Interviewer: A leucine in a target loop sits among side chains from a nanobody's framework, CDR2 and CDR3. The target is an OB-fold nucleic acid binding domain-containing protein from Flavobacteriaceae.

Target sequence: MEAKPEVYLNAETLISHFKNKDENFLEAEKIVSIEGTIKEINSLNNRMTILLEGGVDESACVICDMQTDQTKGLKKFKPKDTIRLKGVFKGFLKDAIFLNCVISQRKINE

Starting nanobody: QVQLQESGGGLVQAGGSLRLSCAASGRLDSSINIGWFRQAPGKEREFVATVLRLIGYSVYADFVKGRFTLSRDNAKNMVYLQMNSLKPEDTAVYYCGAFKLLGSRDPVDGVAYWGQGTQVTVSS

Folding the sequences together gives this model.
Amino acid sequence: MEAKPEVYLNAETLISHFKNKDENFLEAEKIVSIEGTIKEINSLNNRMTILLEGGVDESACVICDMQTDQTKGLKKFKPKDTIRLKGVFKGFLKDAIFLNCVISQRKINE
Amino acid sequence: QVQLQESGGGLVQAGGSLRLSCAASGRLDSSINIGWFRQAPGKEREFVATVLRLIGYSVYADFVKGRFTLSRDNAKNMVYLQMNSLKPEDTAVYYCGAFKLLGSRDPVDGVAYWGQGTQVTVSS
Repeated sequence: MEAKPEVYLNAETLISHFKNKDENFLEAEKIVSIEGTIKEINSLNNRMTILLEGGVDESACVICDMQTDQTKGLKKFKPKDTIRLKGVFKGFLKDAIFLNCVISQRKINE
Repeated sequence: QVQLQESGGGLVQAGGSLRLSCAASGRLDSSINIGWFRQAPGKEREFVATVLRLIGYSVYADFVKGRFTLSRDNAKNMVYLQMNSLKPEDTAVYYCGAFKLLGSRDPVDGVAYWGQGTQVTVSS
């Protein structure tokens, strides 16, 4: 993903807008820089998905489907770490969904 | 053009189970998802569950919380919703819908094709 982010957000802010039913907050297909606390890192069929916490006691999270070339950079991250990703926003169901995500900032010593 | 047909609804006692089926015909772009929605009497239609086709993830509404399970038979173009531990609150007409996500908008607004619905009634 080489495109410049159009919007900069944190996961809690994004989920808050969804919970408040702000239907005009963010359009589908926007490229977003999203920062948040890792809830979970999942691997399926050599693809990785990062779930970002949506807030204290909040069950809704941000689902980030990572591009396949990001696997190596993700090995140093674990739940409760903070991470910034860039991806394409698709919308909400229970959770917010981002596709084609890449790490925007990488910790050098990890 | 997509046609969707639900089946498997009925009357069941609380704690019981039902399996809903959705038969899809026609071609679906990989960006189109087939999902389950429901409408209880006097309420708006709401999202229940889907598998996001591009990434293979199942997404369930909060009220489902482990009671319902999706499955697919791609050879038969079928989507199933196994509904366990049913509660009277689950009483609704259940629809399958072919939809795209619309950013911050309600996913119901992104449904291009609806099935005709199947009634699920859960008695206490």

How should we read the results?

Designer: Every structure and outcome is computed, with no experimental confirmation. Numbering runs sequentially along each chain, not by an antibody scheme. That leucine is target L93. Each round changes the nanobody and is compared with the incumbent, the best design so far.

Interviewer: What is the net effect of G103Y?

Designer: A large predicted loss. G103 in CDR3 makes backbone hydrogen bonds with target K90 and F92. The tyrosine variant cannot be placed reliably, perhaps because a rigid ring crowds that close approach.

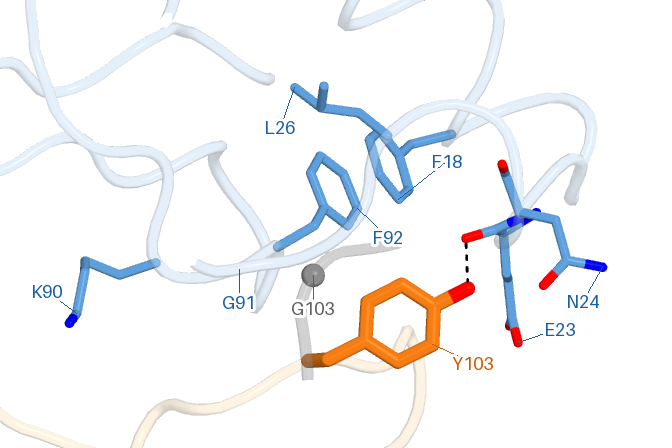
G103Y near target K90 and F92, with the old side chain gray, the new one orange and target residues blue. Throughout, dashed lines are the polar contacts of just the one model drawn; some don't hold up in repeat predictions, and the text doesn't count them.

Interviewer: Assume V59W and L101M are introduced. Does binding drop?

Designer: Yes, it is predicted to drop sharply. V59 in CDR2 rests against target L93 and K94, and L101 in CDR3 against K90, L93 and I97. No dependable pose emerges. Either the bulky tryptophan or the flexible methionine might spoil the fit around L93.

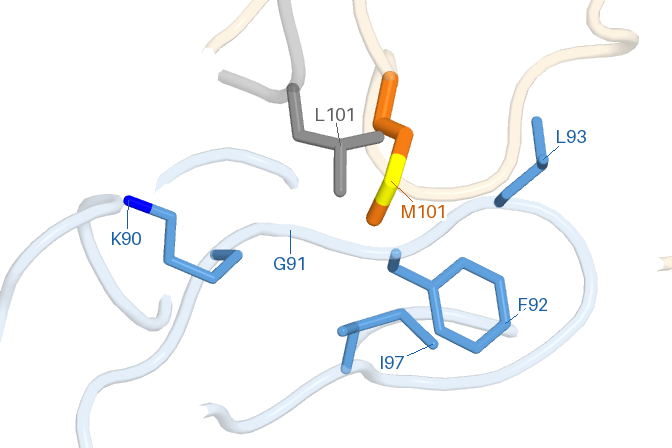
L101M beside target K90, L93 and I97.

Interviewer: Will the variant with S104G and P107M bind worse?

Designer: Yes, worse in the prediction. In CDR3, S104 contacts target E23 and hydrogen-bonds to the L26 backbone, while P107 lies against L93. The new pose is uncertain. Both changes could make the loop floppier.

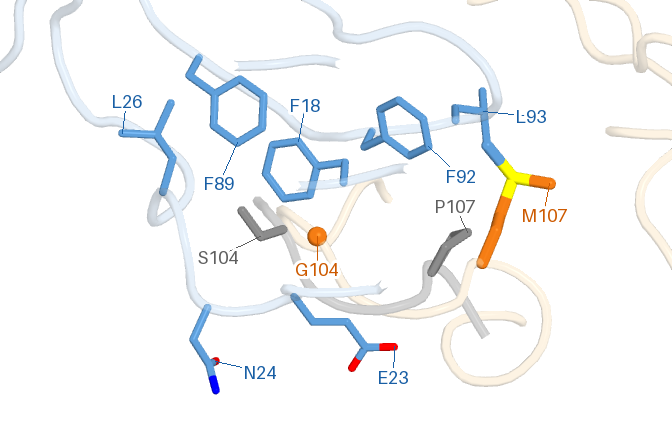
S104G and P107M near target E23, L26 and L93.

Interviewer: Weaker or stronger with I55L and Y57H?

Designer: Weaker, as modelled. In CDR2, I55 leans on target D65 and L99, while Y57 only grazes N42. Leucine branches differently, and histidine is smaller and more polar than tyrosine, but without a trustworthy pose neither can be blamed.

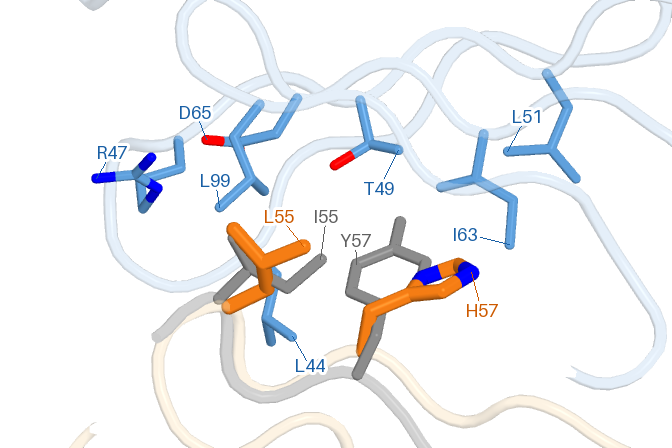
I55L and Y57H near target I63, D65 and L99.

Interviewer: Your verdict on Y57S with S104L: tighter, looser or the same?

Designer: Predicted to be much looser. Position 57 loses its ring, and 104 loses the hydroxyl that reaches the target's L26 backbone. The complex is too uncertain to show which matters, so the starting design remains the incumbent.

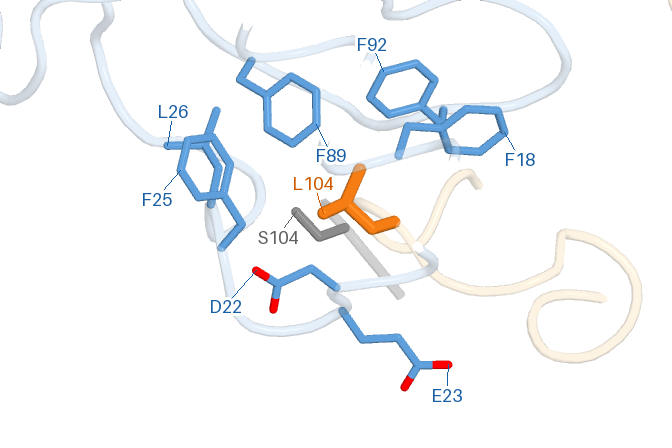
S104L near target F18, E23 and L26.

Interviewer: What happens if we go with L102S and D106N?

Designer: Predicted binding improves, and both CDR3 changes carry forward. Position 102 only brushes target A28 and K90, before and after. D106 sits near the similarly negative target E23, whereas neutral asparagine just skims it. Reduced repulsion is a plausible reason, though the changes are not tested separately.

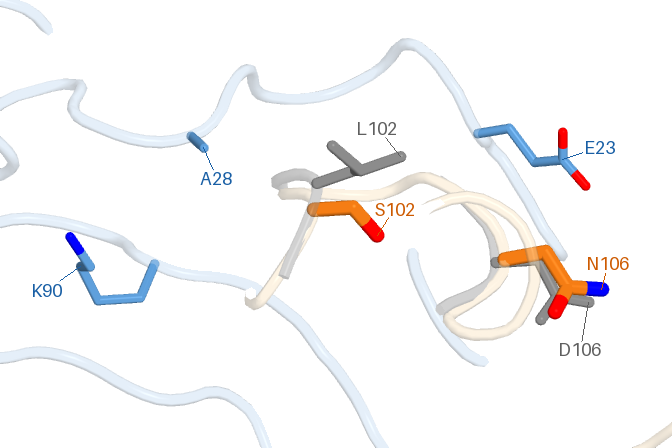
L102S and D106N near target E23, A28 and K90.

Interviewer: What is the net effect of S104K and R105T?

Designer: A predicted loss. In CDR3, T105 contacts target F18, K21 and E23 and hydrogen-bonds to E23, where arginine hardly engages. But K104 keeps only the E23 contact, losing serine's bonds to L26. Binder G103 also loses its backbone bonds, while S102 gains one to target F92. The losses may outweigh the gains.

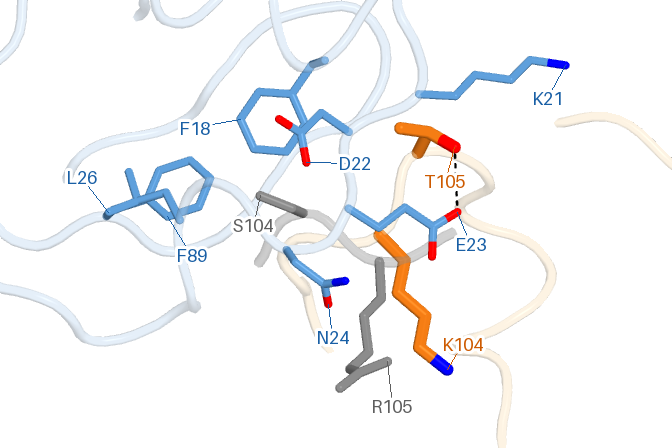
S104K and R105T near target F18, K21, E23 and L26.

Interviewer: Assume Y57R and R105T are introduced. Does binding drop?

Designer: No, it is predicted to rise, making this the incumbent. R57 lies against target I63, as the incumbent's tyrosine does by now. T105 replaces arginine's glancing contacts by nestling against target F18 and hydrogen-bonding to E23, which suits its methyl and hydroxyl groups. Binder L52, L54 and Y60 gain contacts with target L93, L99 and K94 respectively, although G103 loses its backbone bonds. Either change could contribute.

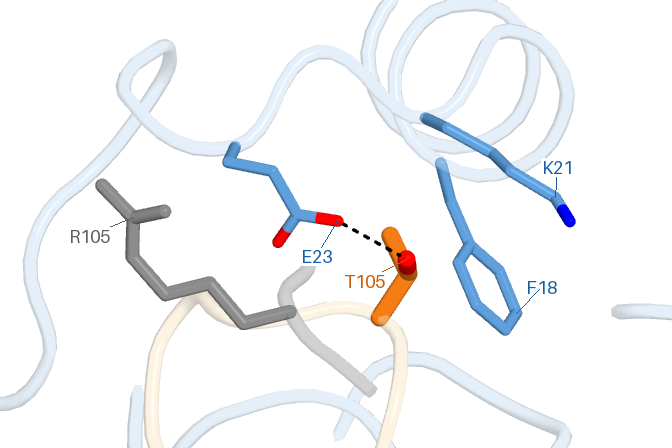
R105T near target F18, K21 and E23, with the old binder laid onto the new pose.

Interviewer: Will the variant with L54R and L101I bind worse?

Designer: Yes, worse by prediction. R54 in CDR2 keeps leucine's backbone bond to target R47 and its L99 contact, and adds a hydrogen bond to N100, but brings positive charge close to R47. I101 retains target I97 and picks up G91, yet loses K90 and L93. Repulsion or poorer packing could explain it.

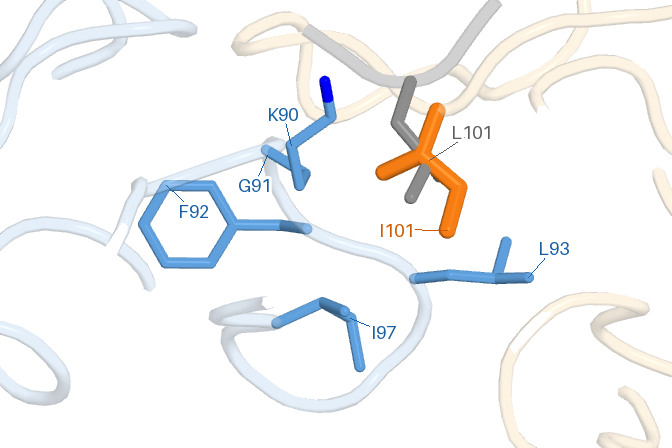
L101I beside target K90, G91, L93 and I97.

Interviewer: Weaker or stronger with L52G and L101Y?

Designer: Far weaker, as computed, with no convincing pose. L52 in CDR2 and L101 both cover target L93 and I97. Glycine probably leaves a gap on that hydrophobic patch, and tyrosine may be too large.

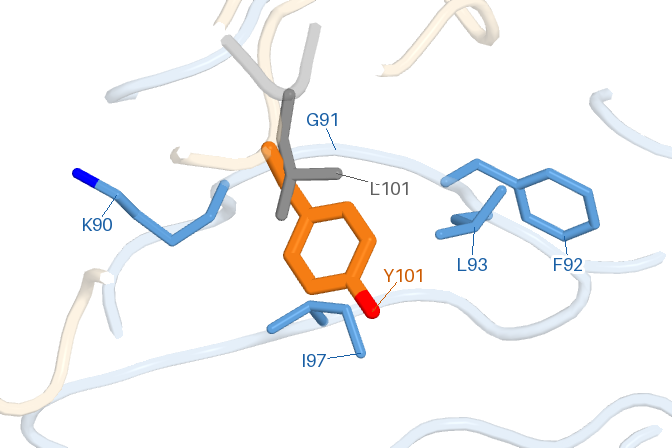
L101Y beside target K90, L93 and I97.

Interviewer: Your verdict on R57F?

Designer: Looser in the prediction. Phenylalanine keeps target I63 and adds T49, and binder I55 and D62 gain contacts. However, binder L52 comes away from target L93, L54 from L99 and V59 from K94. The ring seems to gain local packing at its neighbors' expense.

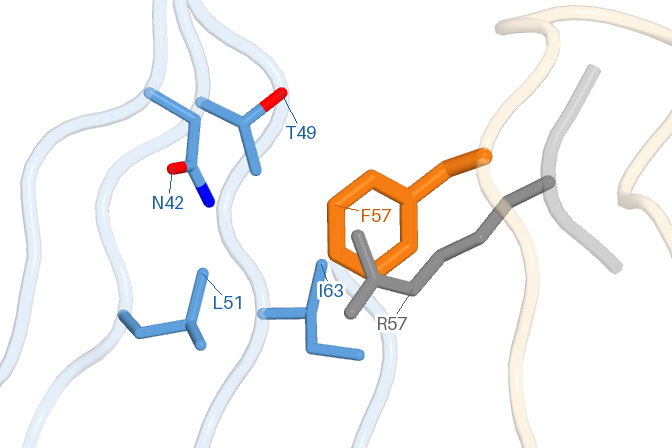
R57F near target T49 and I63.

Interviewer: What happens with L52W and S104R?

Designer: Predicted binding gets much weaker. W52 still contacts target L93 and I97, but R104 trades serine's hydrogen bond to target E23 for a faint touch on F92. Binder V59 loses L93, Y60 loses K94 and T105 loses F18. New contacts, including a salt bridge from R57 to target D95, do not compensate. The larger side chains may shift the whole binder.

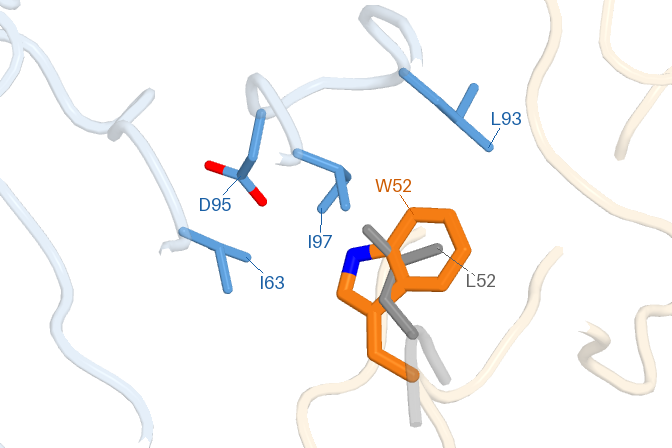
L52W near target L93 and I97, with the old binder laid onto the new pose.

Interviewer: What is the net effect of G103E?

Designer: A predicted gain, and it carries forward. By now G103 has only slight contacts. Glutamate reaches along target E27 and hydrogen-bonds to the A28 backbone, apparently enough to offset the acidic surroundings. Its flexibility may let it fit where tyrosine, in the starting design, seemingly cannot.

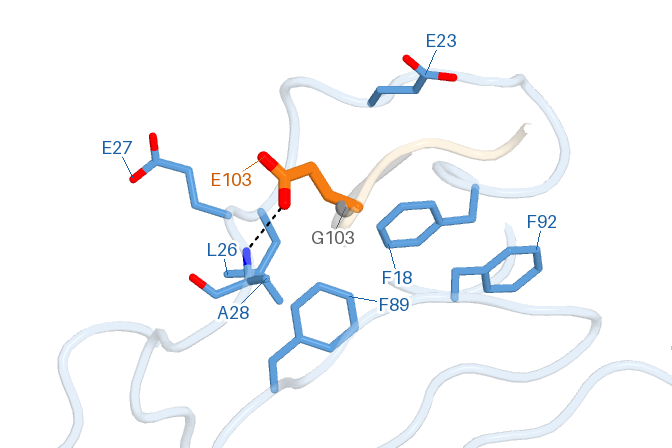
G103E near target E27 and A28.

Interviewer: Assume S104K is introduced alone. Does binding drop?

Designer: No, it is predicted to stay level, and the incumbent stands. Serine now only skims target E23 and F92, and lysine does likewise. Binder L101 gains target G91 while L52 loses L93. With serine's earlier hydrogen bonds already gone, there is probably little to lose.

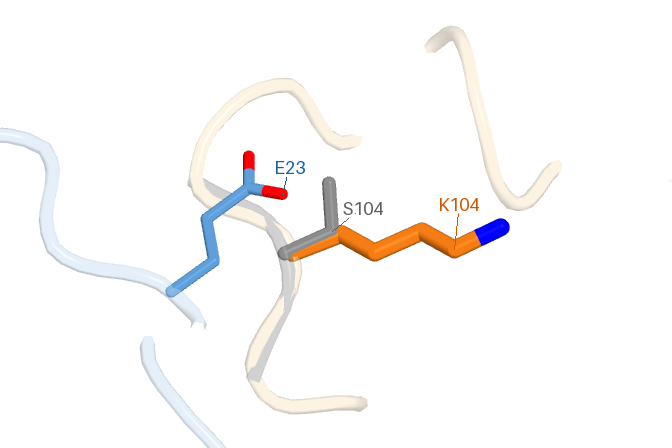
S104K near target E23.

Interviewer: Will the variant with E103S and A112D bind worse?

Designer: Yes, the prediction is worse. Serine bonds to the target's E23 backbone but gives up E27 and A28. Position 112 in CDR3 makes no lasting target contact either way. Lost reach at 103 is the likelier cause, though an indirect effect of aspartate remains possible.

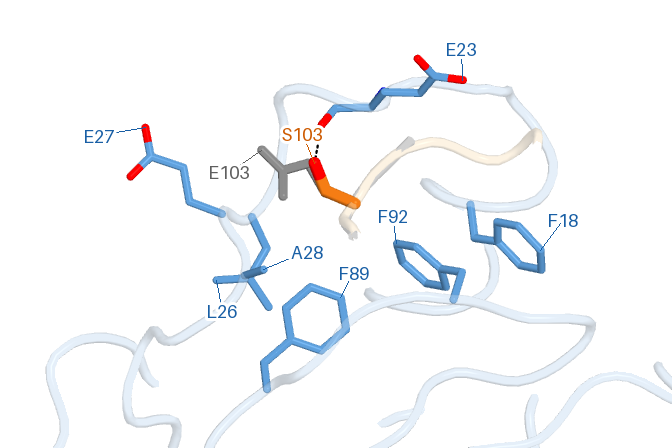
E103S near target E23, E27 and A28.

Interviewer: Weaker or stronger with G110N?

Designer: Neither, as modelled, so it is not kept. Neither residue at this CDR3 position holds a target contact. Binder D109 moves away from target E23's like charge while L52 loses target L93, effects that may cancel.

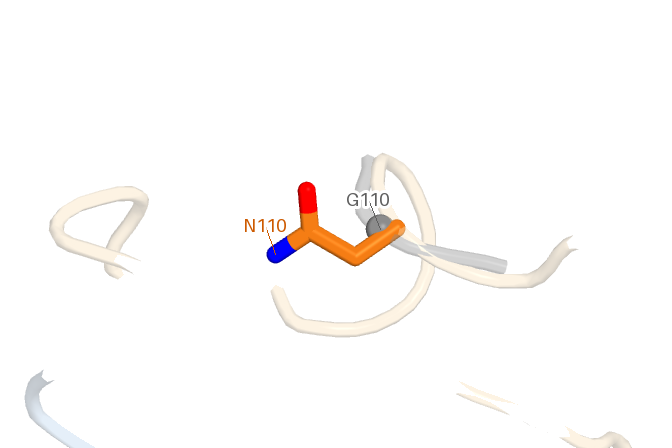
G110N, with no target residue close enough to be drawn.

Interviewer: Which design is best overall?

Designer: The one carrying Y57R, L102S, G103E, R105T and D106N. It is predicted to bind far better than the start, with moderate confidence in its interface.

Final nanobody: QVQLQESGGGLVQAGGSLRLSCAASGRLDSSINIGWFRQAPGKEREFVATVLRLIGRSVYADFVKGRFTLSRDNAKNMVYLQMNSLKPEDTAVYYCGAFKLSESTNPVDGVAYWGQGTQVTVSS

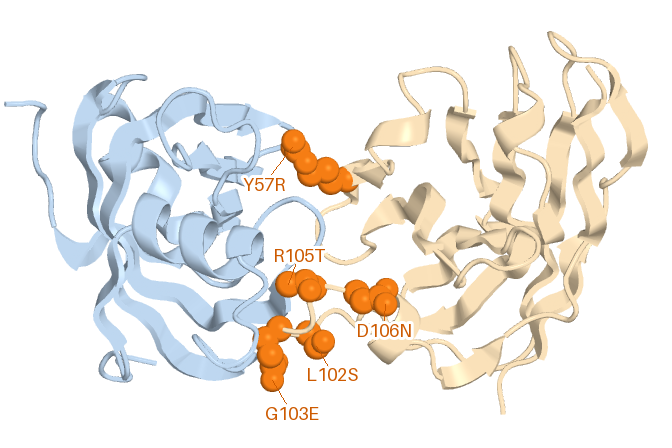
The final complex, with the target pale blue, the binder pale orange and side chains differing from the start as orange spheres.

Interviewer: What does this target want from a binder?

Designer: The predictions favor a snug hydrophobic cover for target L93, supplied by binder F47, L52, V59, F99, L101 and P107, with L52, I55 and L101 also covering I97. Nearby, binder L54 meets target L99, arginine suits 57 better than phenylalanine beside target I63, and binder Y60 and D62 hold target K94 through a backbone hydrogen bond and a salt bridge.

In CDR3, they favor polar groups with specific partners: S102 bonding backbone to backbone with target F92, E103 reaching the A28 backbone, and T105 engaging F18 and E23, alongside a neutral residue at 106.

They disfavor tyrosine at 103 and, on the evidence of paired changes only, reshaping the side chains around target L93 or adding positive charge beside target R47. Charge seems to need judging locally, since a well-placed hydrogen bond can make even glutamate worthwhile on an acidic loop.